Interviewer: What is the target, and where is the site?

Designer: It is a MarR-type helix-turn-helix protein from Terrabacteria. The site is mostly helical, with adjoining loops, and the binder is a nanobody. All structures and outcomes here are computed predictions, untested by experiment.

Interviewer: The target sequence is: MADGELPALLALTFRAVMDGIHEQLAAEGFADVRPAHGFTFQFLSHRPDGVTAVELGEHLGVTKQAAVQLTDELEKRGYVQRRPHPVDRRSRLISLAPRGWACIERVVTLSRAAEAHWAELVGEDRLAQLSADLHTFVRDAASRRPVTLRPVW

The starting nanobody is: EVQLVESGGGVVQPGGSLRLSCAASGFTFSTNYMYWYRQAAGIERELIAAIDKDGDTYYVDSVKGRFTISRDNSENTMYLQMNSLRAEDTGLYYCATLIKPSDISYESYWGQGTLVTVSS

Numbering runs sequentially along each chain, with no antibody scheme. What do the nanobody substitutions Y58Q in CDR2 and L98N in CDR3 do?

Designer: Predicted affinity decreases. Y58 originally rests against target P98 and R99, and L98 against target I104, E105 and V108. Polar amides may replace that packing poorly, but this candidate has no reliable pose to show it.

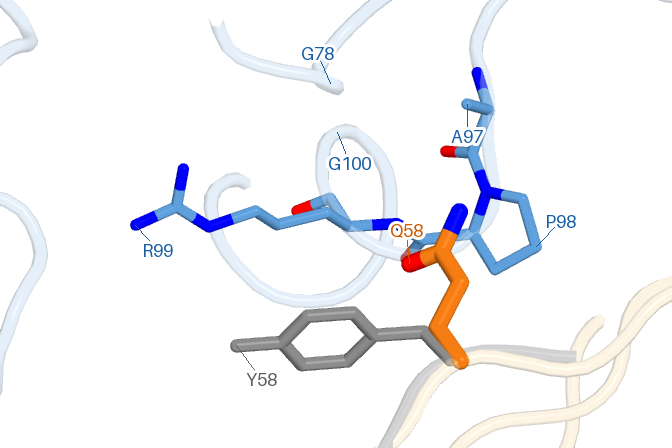
Y58Q on the earlier pose near target P98 and R99, with the old side chain gray, the new orange and target residues blue. Dashes in these pictures mark polar contacts in a single prediction; the text follows the consensus of the predictions, so the two can differ.

Interviewer: What about Y33M and Y35E in CDR1, with K100L in CDR3?

Designer: That underperforms the start in silico. Both tyrosines touch target W101, Y35 also hydrogen-bonds to its backbone, and K100 meets target S45 and H46. The new pose is uncertain, though a glutamate might be repelled by target E105.

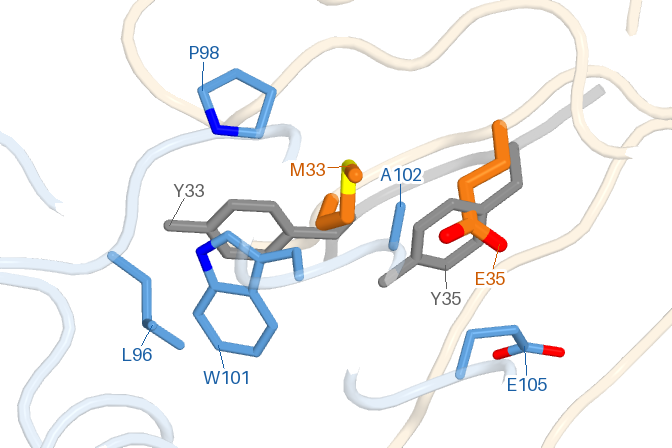
Y35E and Y33M near target W101 and E105.

Interviewer: And Y106H, in CDR3?

Designer: Predicted affinity is about the same, so the start stays. The tyrosine contacts target S45, I104, V108 and R112. Histidine instead meets target W101 in a shifted pose, while binder Y35 moves to target P98. The new contacts may offset the lost ones.

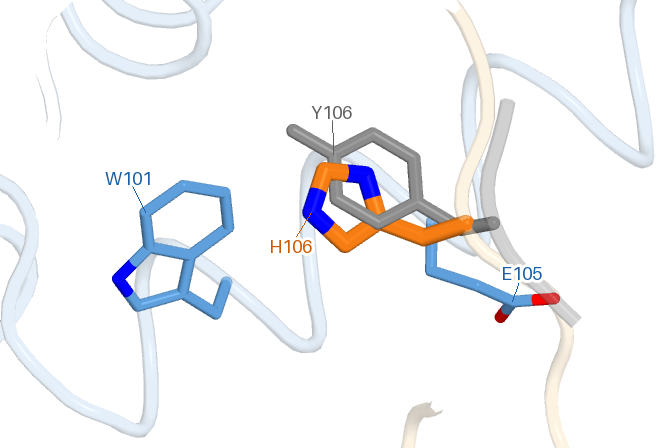
Y106H near target W101 and E105, with the old binder overlaid on the new pose.

Interviewer: How do K100P and P101A fare in CDR3?

Designer: Predicted affinity increases, making this the best design so far. P100 keeps the lysine's contact with target H46 but not S45, and position 101 has no stable contact either way. Moving the rigid proline may shape the loop better.

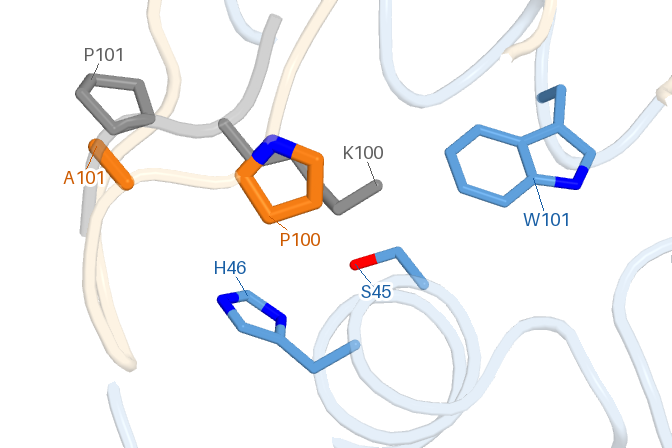
K100P and P101A near target S45 and H46.

Interviewer: What does adding Y35R and Y58F do?

Designer: The pair is computed to be unfavorable. R35 forms a salt bridge with target E105 but gives up the tyrosine's hold on target W101. F58 keeps most of its packing, losing target F30. The salt bridge apparently cannot cover the combined losses.

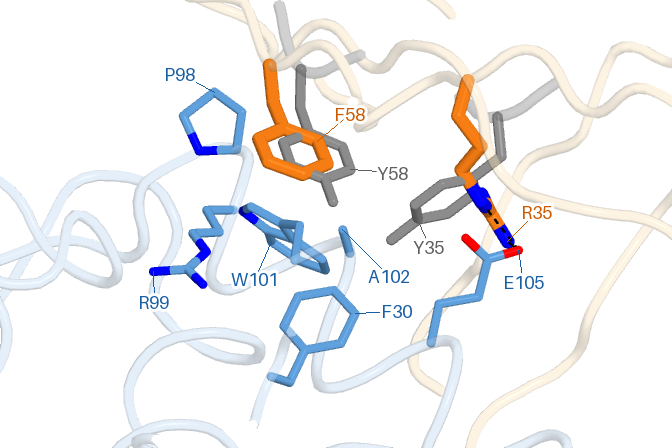
Y35R and Y58F near target F30, W101 and E105.

Interviewer: And L98M with Y106T?

Designer: Predicted affinity is far lower. L98 and Y106 both lie against target V108, and Y106 hydrogen-bonds to target S45. Threonine may be too short to cover that surface, but the candidate cannot be placed reliably, and methionine may contribute.

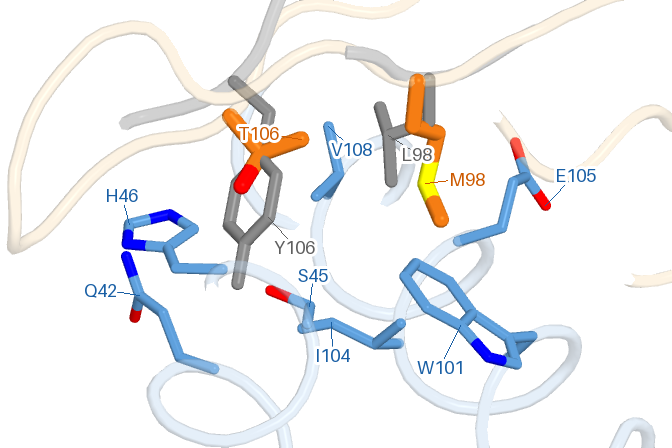
L98M and Y106T near target S45, I104 and V108.

Interviewer: What about Y33S, with S102T and D103K in CDR3?

Designer: They are predicted to boost binding greatly, and all carry forward. S33 still touches target W101, without the tyrosine's hydrogen bond. T102 retains a backbone hydrogen bond to target H46, and binder K103 and S105 gain their own. CDR3 may sit better, though no single substitution can take the credit.

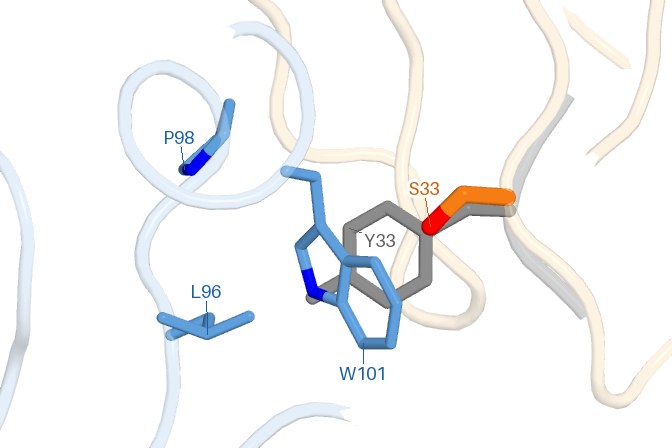
Y33S near target L96, P98 and W101.

Interviewer: How does D56S in CDR2 compare?

Designer: It underperforms the best design so far by a wide margin in silico. Aspartate and serine both touch target P98, so the contacts do not explain the drop.

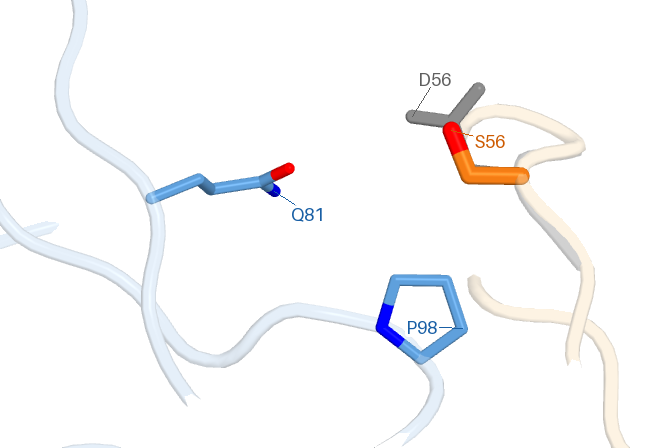
D56S near target Q81 and P98.

Interviewer: And S33P?

Designer: Predicted affinity is higher, and the proline is kept. Like serine, it touches target W101. Binder Y106 regains packing against target I104, while binder S105 loses its bond to target H46. Proline may steady CDR1 while offering the tryptophan a compact nonpolar surface.

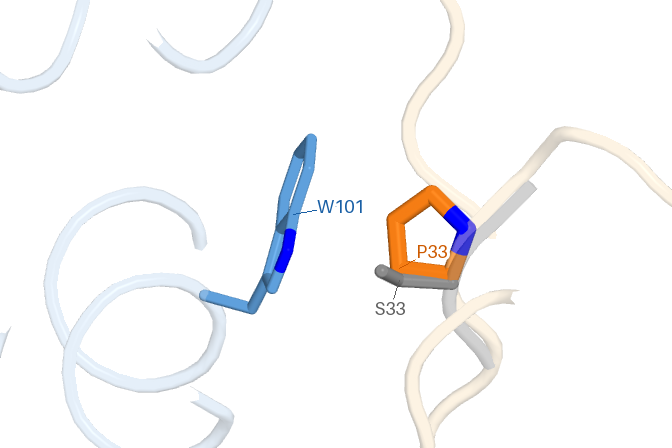
S33P beside target W101.

Interviewer: What happens with Y58E?

Designer: Predicted affinity decreases sharply, and no dependable pose emerges. The tyrosine spans target F30, P98, R99 and A102. Even with that arginine nearby, a carboxylate seems a poor replacement for a broad aromatic ring.

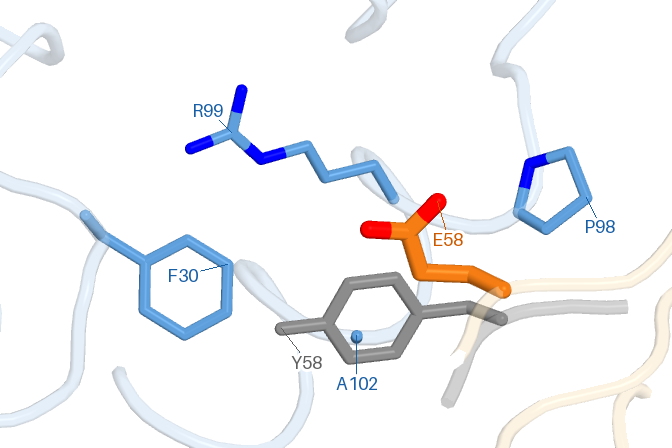
Y58E near target F30, P98, R99 and A102.

Interviewer: What about L98V and I104R in CDR3?

Designer: They are computed to be strongly unfavorable. The shorter valine trades target I104 and V108 for E105, and arginine loses the isoleucine's packing and backbone bond with target Q42. The pose also shifts, taking binder P33 and Y35 off target W101, which may add to the cost.

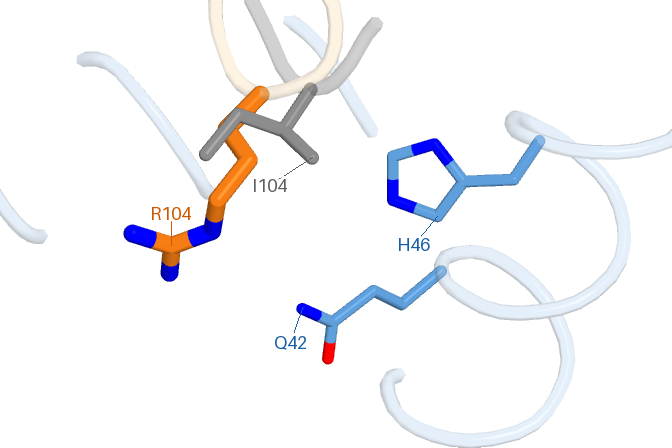
I104R near target Q42 and H46, with the old binder overlaid on the new pose.

Interviewer: And Y35G?

Designer: It is predicted to diminish binding greatly. The tyrosine lies against target W101 and E105 and bonds to the W101 backbone, whereas glycine makes no lasting contact. Framework residues Y37 and L47 also lose contacts with target R106, suggesting that the ring helps position its neighbors.

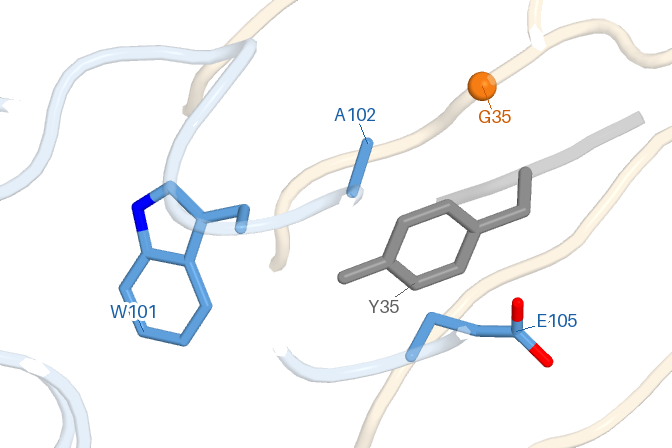
Y35G near target W101, A102 and E105.

Interviewer: How do K53H and Y58D fare in CDR2?

Designer: Predicted affinity is much lower. Histidine still touches target P48 but loses the lysine's salt bridge to target D49. D58 keeps target P98 and R99 but no longer reaches F30 or A102. Either loss could matter.

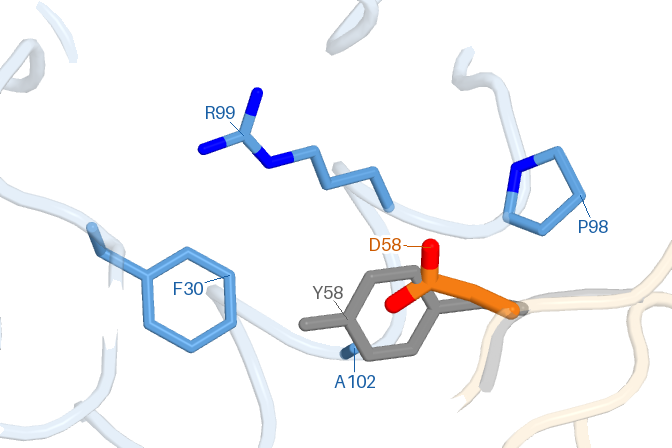
Y58D near target F30, P98, R99 and A102.

Interviewer: What about D54E, Y58K and Y106F?

Designer: This candidate underperforms badly in silico, with no trustworthy pose. D54, in CDR2, has no stable contact to lose. Lysine removes the ring beside target F30, and phenylalanine lacks the hydroxyl for bonding to target S45, but their effects cannot be separated.

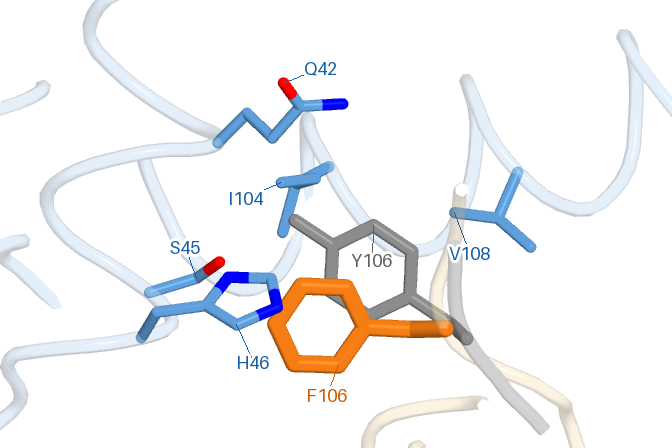
Y106F on the earlier pose near target S45, H46 and V108.

Interviewer: And D54E with Y106T and S108W?

Designer: Predicted affinity decreases steeply. The nanobody sits differently: positions 106 and 108 lose their hydrogen bonds to target R112, T106 bonds through its backbone to target R106 and T109, and W108 lies near target E28 and F30. Position 54 still has no stable contact. The bulky tryptophan may not fit the earlier arrangement.

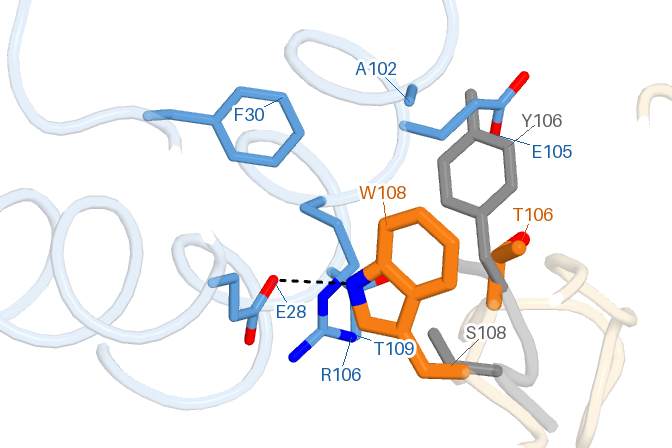
Y106T and S108W near target E28, F30, R106 and T109, with the old binder overlaid on the new pose.

Interviewer: What does P100K do?

Designer: Restoring the lysine is computed to be highly unfavorable. The proline's contact with target H46 disappears, and the pose changes. This isolates position 100 and suggests that proline holds this version of CDR3 in a suitable shape.

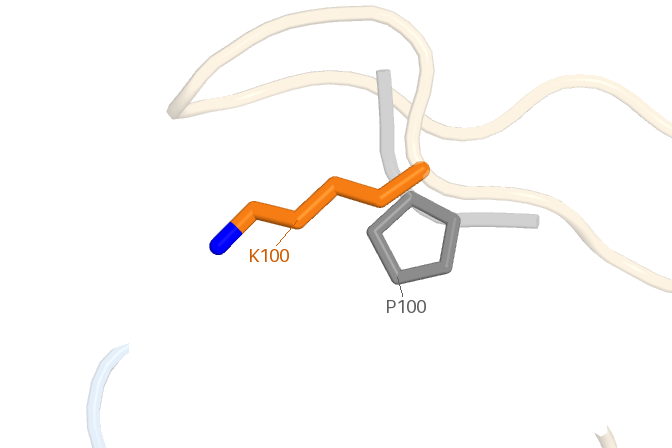
P100K, with the old binder overlaid on the new pose.

Interviewer: How about Y35F, D56T and I104N?

Designer: Predicted affinity is lower. F35 still touches target W101 but has no hydroxyl to bond to its backbone. T56 stays against target P98, while N104 loses the isoleucine's contacts with target Q42. The missing hydrogen bonds may contribute, though no substitution is isolated.

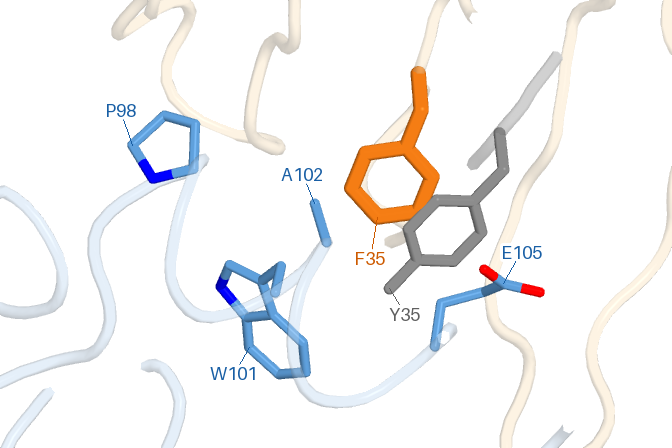
Y35F near target W101, A102 and E105.

Interviewer: And I104R with Y106F?

Designer: The pair is predicted to diminish binding substantially. Binder position 104 moves from target Q42 to H46, and F106 rests on target W101 and I104 without the bonds to S45 and R112. As in the other I104R candidate, the pose shifts and CDR1 leaves target W101, hinting that arginine is disruptive here.

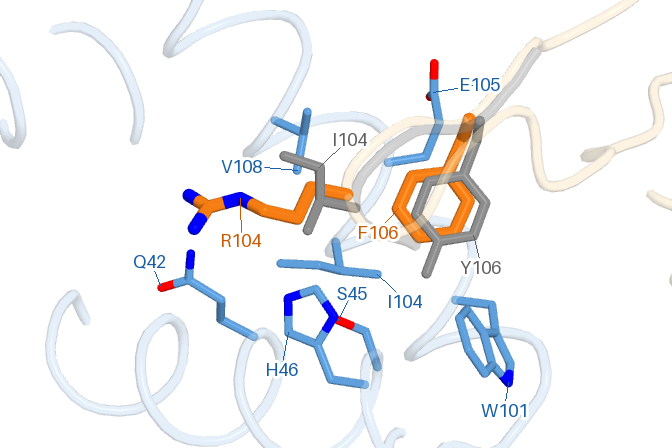
I104R and Y106F near target Q42, H46 and W101, with the old binder overlaid on the new pose.

Interviewer: Which design is best overall?

Designer: The one carrying Y33P, K100P, P101A, S102T and D103K. Its predicted affinity is far higher than the start's, and its interface is modelled with confidence.

Its sequence is: EVQLVESGGGVVQPGGSLRLSCAASGFTFSTNPMYWYRQAAGIERELIAAIDKDGDTYYVDSVKGRFTISRDNSENTMYLQMNSLRAEDTGLYYCATLIPATKISYESYWGQGTLVTVSS

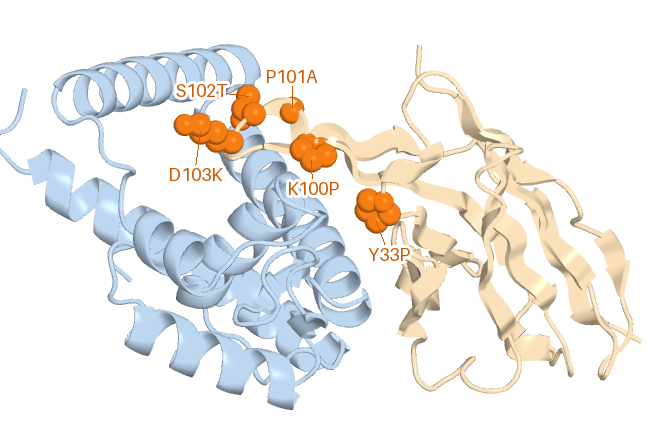
The final complex, with the target pale blue, the binder pale orange and side chains that differ from the start as orange spheres.

Interviewer: So what does this target want from a binder?

Designer: The predictions favor tyrosines at binder position 35, for packing and hydrogen bonding at target W101, and at 58, for covering target F30, P98, R99 and A102. They prefer proline at 33 and 100, and aspartate over serine at 56. Framework Y37 and L47 contact the helix bearing target R106, but are never varied.

With evidence only from combined substitutions, they also favor K53 opposite target D49, nonpolar L98 and I104 in CDR3, and the T102 and K103 stretch near target H46. Binder Y106 links target S45, V108 and R112, although histidine does about as well in the starting design.

The things to avoid are stripping the ring from 35, placing a charge at 58, returning lysine to 100 and probably putting arginine at binder position 104.